Mutations in a nanobody designed against ExbD/TolR

The starting design was a 121-residue nanobody (VHH) modelled against the biopolymer transport protein ExbD/TolR from Pseudomonadota, possibly a single domain of it. All structures and effects on binding described here were computed, and none has been tested experimentally.

Target sequence: MVTLVVDFDNSLTWNGQPINGEADLQAHLREIASGPEASRPEFHLQPNRLADYKTVIHVMADAQRLGVTKLVIVGQEQFADGK

Starting nanobody, numbered sequentially along the chain: EVQLVESGGGTVQPGGSLRLSCEVSGTGFDISVMGWDRQAPGKQRELVATIFRTGFIMYADSVKGRFAISRDKDKNTVYLEMNNLKPEDTAVYYCDVIPHYDDSDLLKDSWGQGTQVTVSS

The two are predicted to dock like this:
Amino acid sequence: MVTLVVDFDNSLTWNGQPINGEADLQAHLREIASGPEASRPEFHLQPNRLADYKTVIHVMADAQRLGVTKLVIVGQEQFADGK
Amino acid sequence: EVQLVESGGGTVQPGGSLRLSCEVSGTGFDISVMGWDRQAPGKQRELVATIFRTGFIMYADSVKGRFAISRDKDKNTVYLEMNNLKPEDTAVYYCDVIPHYDDSDLLKDSWGQGTQVTVSS
Repeated sequence: MVTLVVDFDNSLTWNGQPINGEADLQAHLREIASGPEASRPEFHLQPNRLADYKTVIHVMADAQRLGVTKLVIVGQEQFADGK
Repeated sequence: EVQLVESGGGTVQPGGSLRLSCEVSGTGFDISVMGWDRQAPGKQRELVATIFRTGFIMYADSVKGRFAISRDKDKNTVYLEMNNLKPEDTAVYYCDVIPHYDDSDLLKDSWGQGTQVTVSS
């Protein structure tokens, strides 16, 4: 399982480690989207309640464009998926 | 370049329904994200609903169960079915899309001019 935190200042933390810019985010996303689908980790997006929703949407857009399929939003009711 | 045409707004009584449409046109891109934001007078612009190319959907908690977003992939059109409308839903609703261009990894939102939804008795 991978957790990406979007903090109130729009900084990104990948499993507790800082993400340094969009290229770094995209490299991490490409890595977890590779290999057999059954072995790919769940990607949990955890936005701070004060995070900019545009940042959250852009992270999700990058994740899905790059092939991340097991995406869940956690910790924020207003950003929950539409199940 | 991306061009957006919103339609379907209007005035309804509480409990009423409206269907918003946004037709996206232009060439040289795929649409990664389509969705709707809204802004009520004196309030910040807020997410209403978003649908991704993969079919993943996000809703604001305030509209879950009442609004349904969908898209027509063949026409690059996104719809918002709004049911059981409340006075709190009164706002200008904006179509918000994120195109993906082959020659760029950068994501930029494109917005329409908005369509007014008014819920009043």

The nanobody lay along the target helix that runs from Tyr53 to Arg65. Its Val33, Leu47, Phe52, Phe56 and Met58 covered a hydrophobic patch including the target's Ile57, Met60, Ala61 and Phe79. Its Asp37, Asp96 and Asp109 formed salt bridges with the target's Lys54, and its Asp105 paired with the target's Arg65. Each round mutated the parent sequence, meaning the best nanobody so far, and was compared with it.

Round 1 changed Asp109 to Asn in CDR3. The variant was predicted to bind worse and was set aside. Asp109 had formed a salt bridge with the target's Lys54 and a hydrogen bond with its His58. Asparagine has nearly the same shape but no charge, so the charge may have mattered, although the variant gave no reliable pose in which to check.

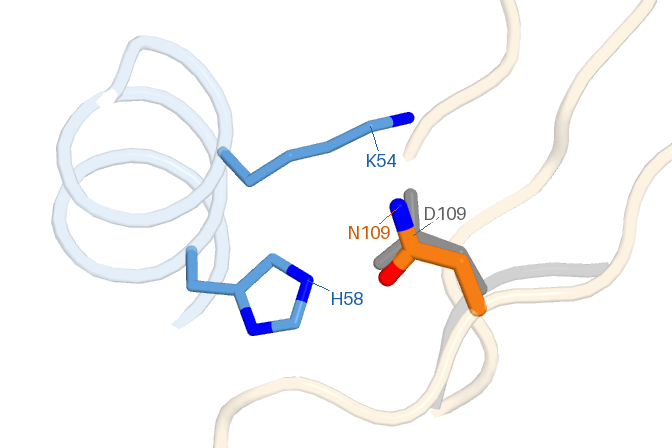
Asp109 to Asn overlaid on the parent's pose beside target Lys54 and His58, with the old side chain gray, the new one orange and target residues blue. Here and below, any dashes link polar atoms that lie close in one sampled model; some don't hold up in repeat predictions, and the text doesn't count them.

Round 2 combined Ser32 to Asp, Leu106 to Lys and Asp109 to Gln. The predicted consequence for complex formation was a loss. In the parent, Ser32 had grazed the target's Arg65 and Leu106 had no steady contact. The variant could not be placed with confidence. Neutralizing position 109 again was a plausible cause, but the three mutations were not separated.

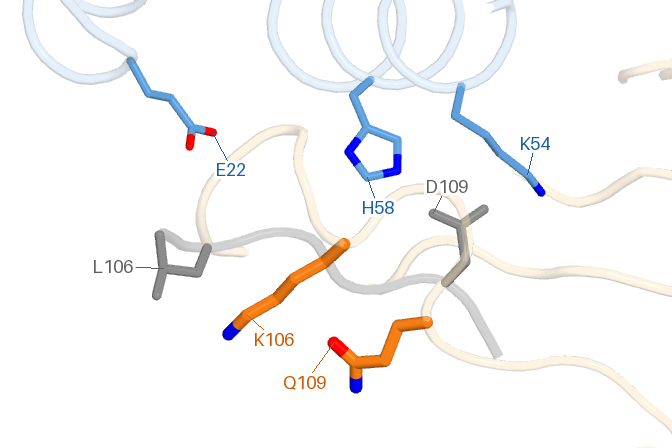
Asp109 to Gln and Leu106 to Lys overlaid on the parent's pose, with target Glu22, Lys54 and His58.

Round 3 changed Ser32 to Gln in CDR1 and Ile98 to Val in CDR3. With both in place, the nanobody was expected to bind better, and it became the parent sequence. The longer Gln32 lay against the target's Arg65, and the nanobody's His100 gained a hydrogen bond to that arginine. Val98 kept only a light touch on the target's His58, where isoleucine had also brushed Ile57 and Ala61. Fuller contact with Arg65 may explain the gain, though neither mutation was tried alone.

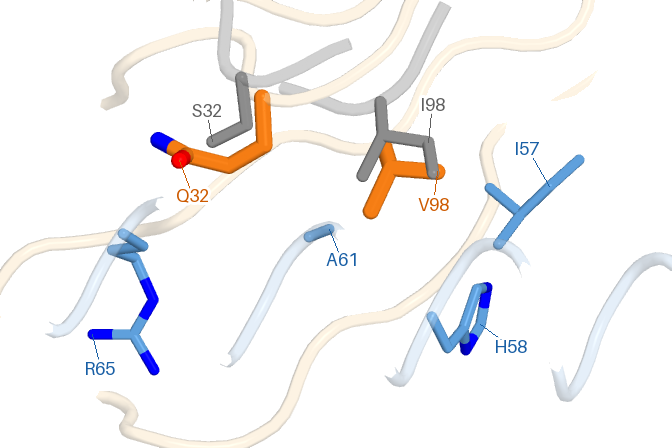
Ser32 to Gln and Ile98 to Val, with target Ile57, His58, Ala61 and Arg65.

Round 4 paired Tyr59 to Phe in CDR2 with Asp109 to Asn. After these mutations, the nanobody was predicted to bind far more loosely. Tyr59 had only skimmed the target's Gly82, whereas Asp109 had engaged both Lys54 and His58. No dependable pose emerged, and round 1 made position 109 the likelier cause.

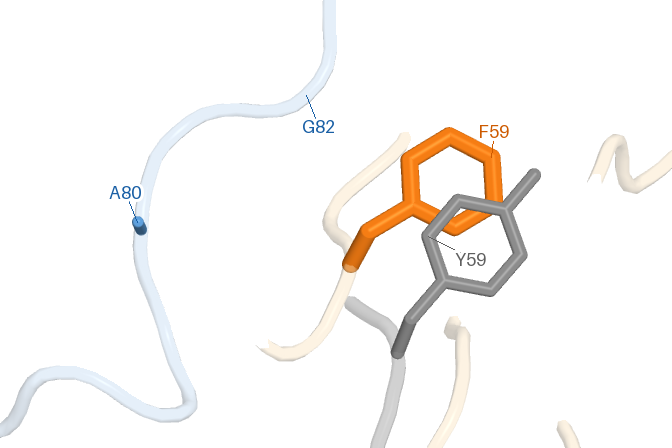
Tyr59 to Phe, with target Ala80 and Gly82.

Round 5 paired Tyr59 to Phe with Leu106 to His in CDR3. The variant behaved in the prediction as a severely compromised binder. Leu106 had rested against the target's Glu22 in this parent, and Tyr59 had lain at the rim of the site. With no trustworthy pose for the variant, these modest contacts did not explain so large a drop.

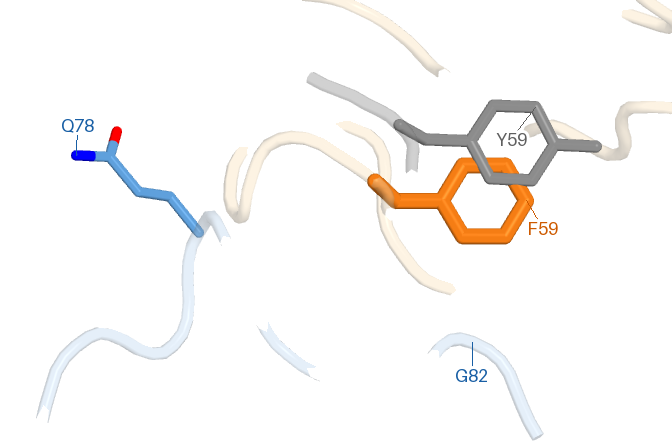
Tyr59 to Phe, with target Gln78 and Gly82.

Round 6 applied Asp109 to Asn alone to the current parent. Following this mutation, the modelled complex was far less stable. The aspartate had held the target's Lys54 and His58, and without it the pose was again uncertain. This mutation was therefore enough to account for round 4, and it suggested that an amide could not replace the carboxylate in this parent.

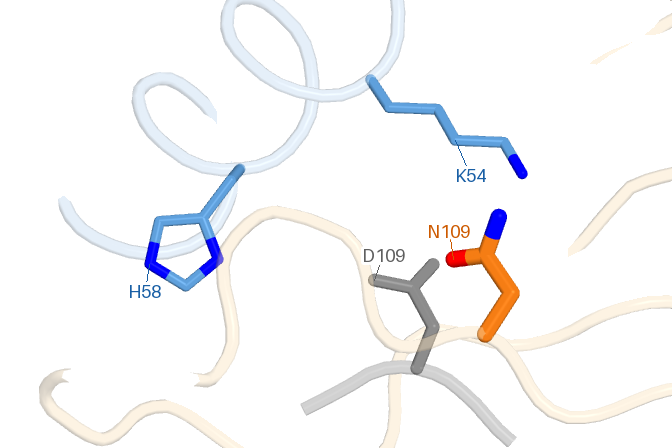
Asp109 to Asn, with target Lys54 and His58.

Round 7 combined Thr50 to Val in CDR2 with Asp96 to Tyr and Leu106 to His in CDR3. This variant was predicted to bind better and became the parent sequence. Val50 kept threonine's contact with the target's Ile57, with a methyl in place of the hydroxyl. Tyr96 gave up the salt bridge to the target's Lys54 and also packed against Ile57, while His106 only brushed the target's Glu22.

The nanobody's Asp37 and Asp109 lost their salt bridges to Lys54 too, while its Trp111 settled against that lysine and its Leu107 against the target's His58. Nonpolar packing appeared to more than replace the charge pairs, perhaps because crowded carboxylates repel one another and are costly to bury.

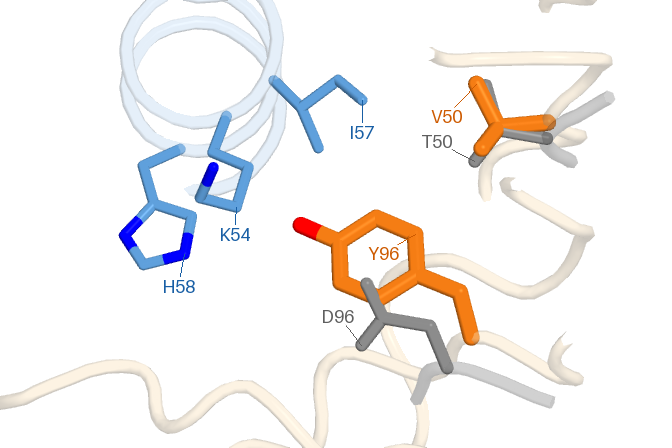
Asp96 to Tyr and Thr50 to Val, with target Lys54, Ile57 and His58.

Round 8 changed Phe52 to Asp in CDR2 and Leu107 to Phe in CDR3. The computed effect on complex formation was a large loss, with no reliable pose. Phe52 had covered the target's Ile57, Met60, Ala61 and Gln64, a largely nonpolar surface poorly suited to a carboxylate. Leu107 had fitted against the target's His58, Ala61 and Asp62, where a ring may have been too bulky. Either mutation could have been responsible.

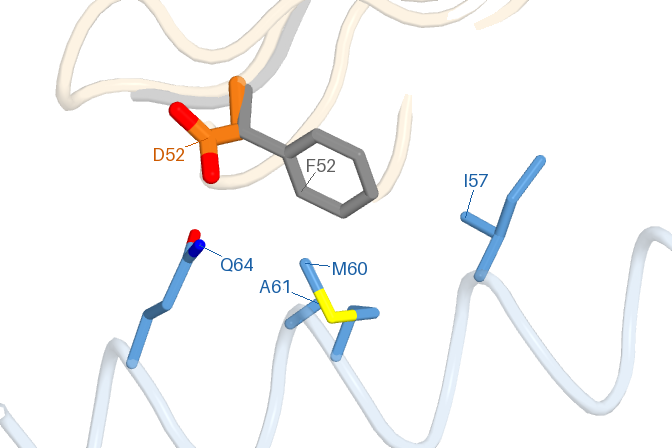
Phe52 to Asp overlaid on the parent's pose, with target Ile57, Met60, Ala61 and Gln64.

Round 9 combined Phe52 to Tyr, Thr54 to Leu and Asp105 to Glu. With these in place, the nanobody was expected to bind worse. Tyr52 lost contact with the target's Ala61. Leu54 reached the target's Leu71 but, lacking a hydroxyl, bonded to Gln64 only through backbone. Glu105 lost aspartate's salt bridge to the target's Arg30, and the nanobody's Asp37 let go of the target's Tyr53. New bonds to Gln64 from the nanobody's Gln32 and Arg53 apparently did not compensate.

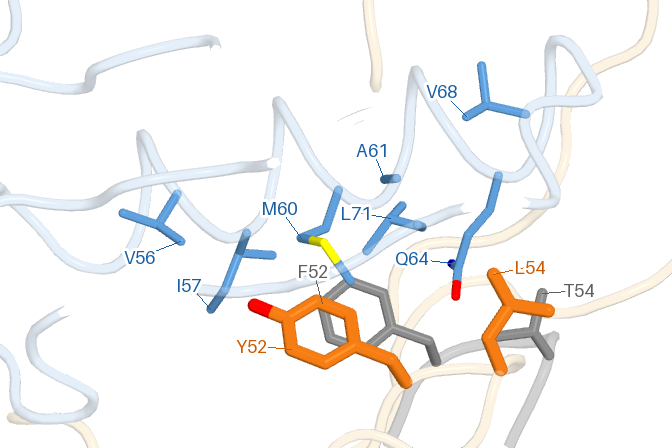
Phe52 to Tyr and Thr54 to Leu, with target residues including Ile57, Met60, Ala61, Gln64 and Leu71.

Round 10 combined Tyr59 to Leu, Tyr96 to Asp and Val98 to Phe. Afterwards, predicted binding was much looser. Leu59 lost tyrosine's light contact with the target's Gln78 to Ala80 loop. Asp96 left the target's Ile57 and only grazed Lys54, without restoring the original salt bridge. Phe98 reached Ile57, but the nanobody's Asp37 and Asp109 lost their packing on the target's Tyr53 and His58, suggesting a poorer seat on the helix.

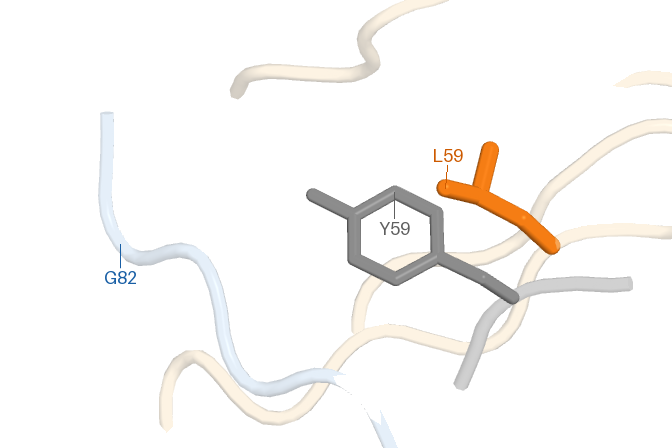
Tyr59 to Leu, with target Gly82.

Round 11 changed Asp102 to Pro in CDR3. The variant behaved as an improved binder in the prediction and became the parent sequence. Neither residue touched the target steadily, so contacts did not explain the gain. Proline may have stiffened the loop, or removing a charge from this acidic stretch may have helped.

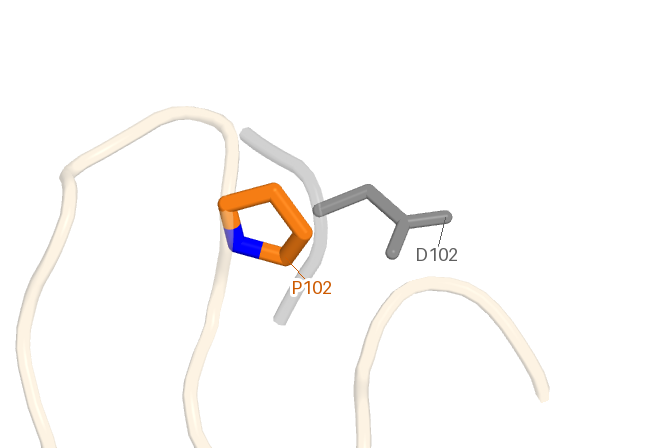
Asp102 to Pro, with no target residue near enough to be drawn.

Round 12 combined Thr54 to Ile, Phe56 to Arg and Tyr96 to Asn. Following these mutations, the complex was computed to be less stable. Arg56 exchanged packing on the target's Ile73 for a salt bridge to Asp81 and a bond to the Leu71 backbone. Asn96 hydrogen-bonded to the target's Lys54, and Ile54 bonded to the target's Gln64 only through backbone. The nanobody's Phe52 lost contact with Ala61, and its Leu107 and Asp109 lost packing on His58. The added polar bonds seemed not to repay the lost packing.

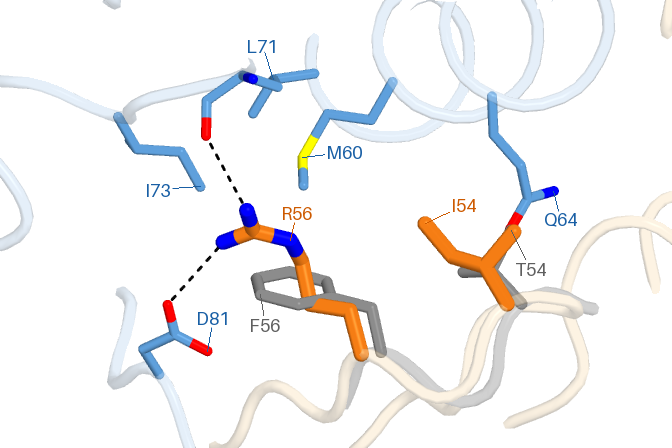
Phe56 to Arg and Thr54 to Ile, with target Met60, Gln64, Leu71, Ile73 and Asp81.

Round 13 changed Tyr59 to Phe alone. The variant was predicted to bind no differently, and the parent was kept. Both rings only skimmed the target loop around Gln78 and Ala80, so the hydroxyl appeared dispensable. Both mutations from round 5 had now been tolerated in later backgrounds, a sign that their effects depended on context.

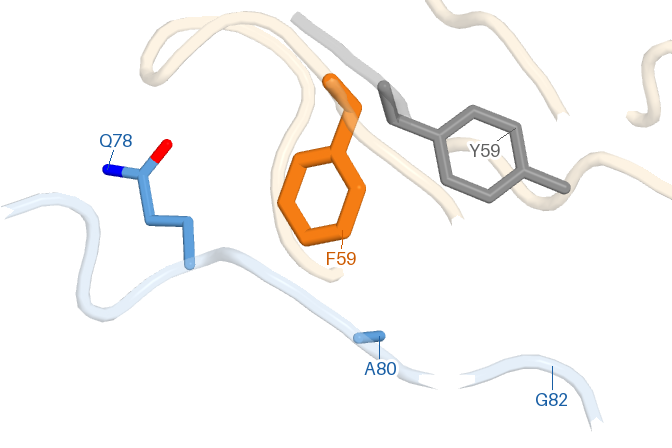
Tyr59 to Phe, with target Gln78, Ala80 and Gly82.

Round 14 combined Thr54 to Ser, Tyr59 to Phe and Pro99 to Phe. The predicted result for complex formation was a gain, and all three were carried forward. Ser54 kept the hydrogen bond to the target's Gln64, Phe59 settled onto the target's Gly82, and position 99 remained without steady contact. CDR3 contacts also shifted: His100 released the target's Arg65, Asp105 gained a backbone bond to it, Val98 packed against His58, and His106 bonded to Glu22. Since Phe59 alone had been neutral, the gain probably involved one or both of the other mutations.

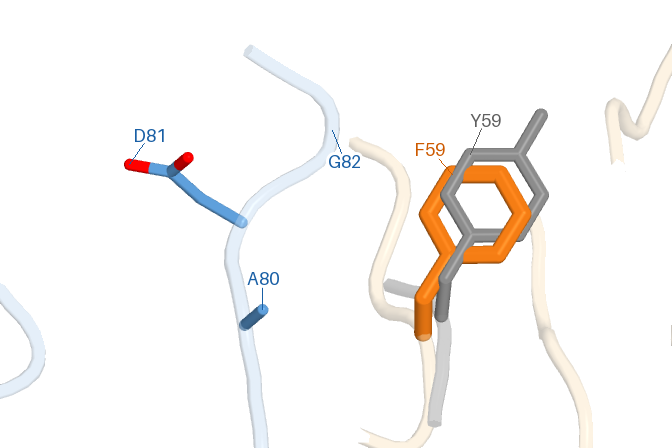
Tyr59 to Phe, with target Ala80, Asp81 and Gly82.

Round 15 changed the nanobody's Ile57 to Asn in CDR2. With it in place, expected binding was about the same, and the parent was kept. Packing against the target's Gly82 gave way to a hydrogen bond between the two backbones, and the nanobody's Leu107 gained contact with the target's Arg65. This edge position seemed to accept either a polar or a nonpolar side chain.

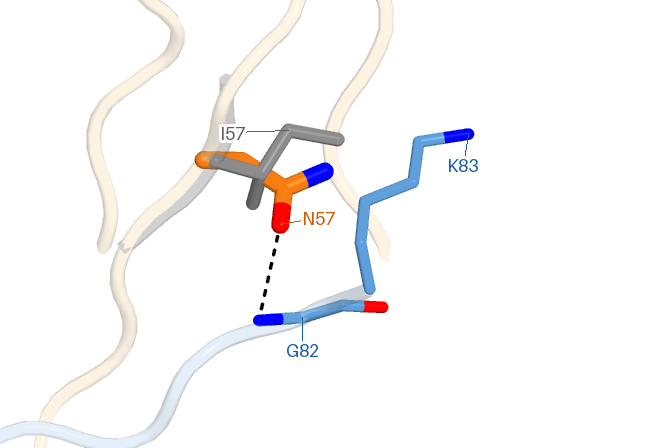
Nanobody Ile57 to Asn, with target Gly82 and Lys83.

Round 16 combined Phe52 to Leu, Phe59 to Ala and Leu107 to Ile. After these mutations, the nanobody was predicted to bind more loosely. The smaller Leu52 kept the target's Met60 and Gln64 but lost Ile57 and Ala61, and Ala59 no longer reached the target's Gly82. Ile107 retained the target's His58 and Asp62 but lost a backbone bond to Glu22. The nanobody's Gln32 gained contacts with Ala61 and Gln64, apparently too little to offset the thinner coverage.

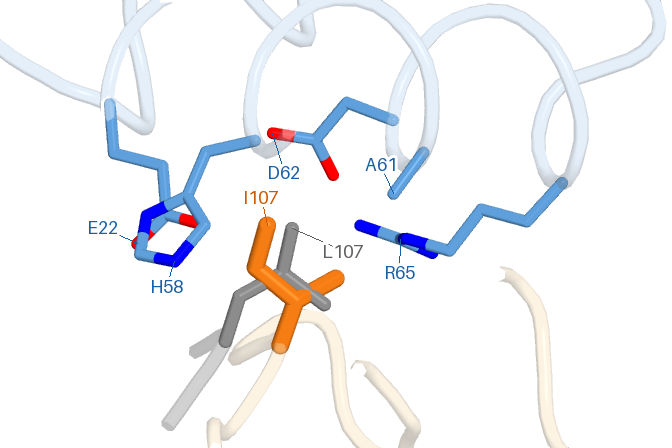
Leu107 to Ile, with target Glu22, His58, Ala61, Asp62 and Arg65.

Round 17 combined Gln32 to Glu, Phe59 to Tyr and Asp105 to Pro. The variant behaved as a weaker binder in the prediction. Pro105 kept the backbone bonds to the target's Gln26 and Arg65 but could not form aspartate's salt bridges to Arg30 and Arg65, a plausible cause of the loss. Glu32 lay against Arg65 without forming a replacement bridge, and Tyr59 left the target's Gly82 and only grazed Phe79.

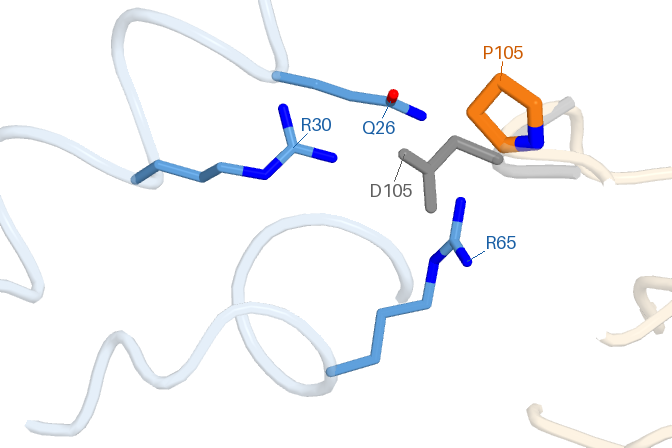
Asp105 to Pro, with target Gln26, Arg30 and Arg65.

The best design overall came from round 14. It was predicted to bind far better than the start, with a confidently modelled interface, and carried Gln32, Val50, Ser54, Phe59, Tyr96, Val98, Phe99, Pro102 and His106.

Final sequence: EVQLVESGGGTVQPGGSLRLSCEVSGTGFDIQVMGWDRQAPGKQRELVAVIFRSGFIMFADSVKGRFAISRDKDKNTVYLEMNNLKPEDTAVYYCYVVFHYPDSDHLKDSWGQGTQVTVSS

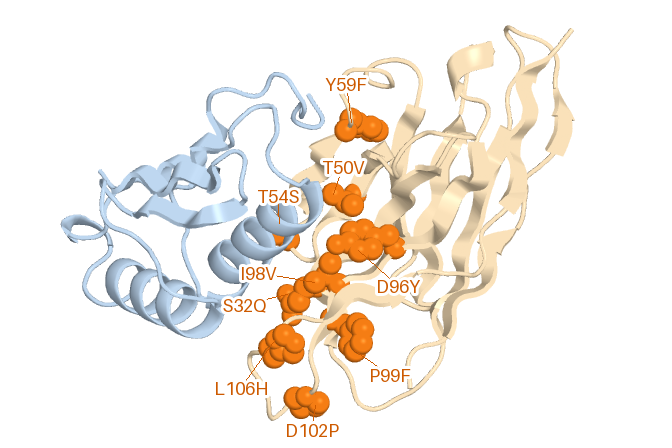
The final complex, with the target pale blue, the nanobody pale orange and the side chains that differ from the start as orange spheres.

The predictions favored nonpolar coverage of the target's Ile57, Met60, Ala61 and Ile73, supplied by the nanobody's Val33, Val50, Phe52 and Phe56. Around that patch, they favored a small hydroxyl side chain at nanobody position 54 for the target's Gln64, Gln32 against the target's Arg65, and Asp105 bridging Arg30 and Arg65. The target's His58 was held by Val98, Leu107 and Asp109, its Glu22 by His106, and its Tyr53 by Asp37 and Leu47. Packing from Trp111 served at the target's Lys54 without any salt bridge. Proline was favored at position 102 despite making no steady contact, while positions 57 and 59 allowed some variation.

The clearest thing to avoid was neutralizing Asp109, although that was tried only while it still paired with Lys54. The predictions also disfavored variants that replaced Phe52, Asp105 or Leu107, put a larger aliphatic side chain at 54, or put charged or small polar residues at 56 or 96. Those mutations all came in combinations, so their individual costs remained uncertain.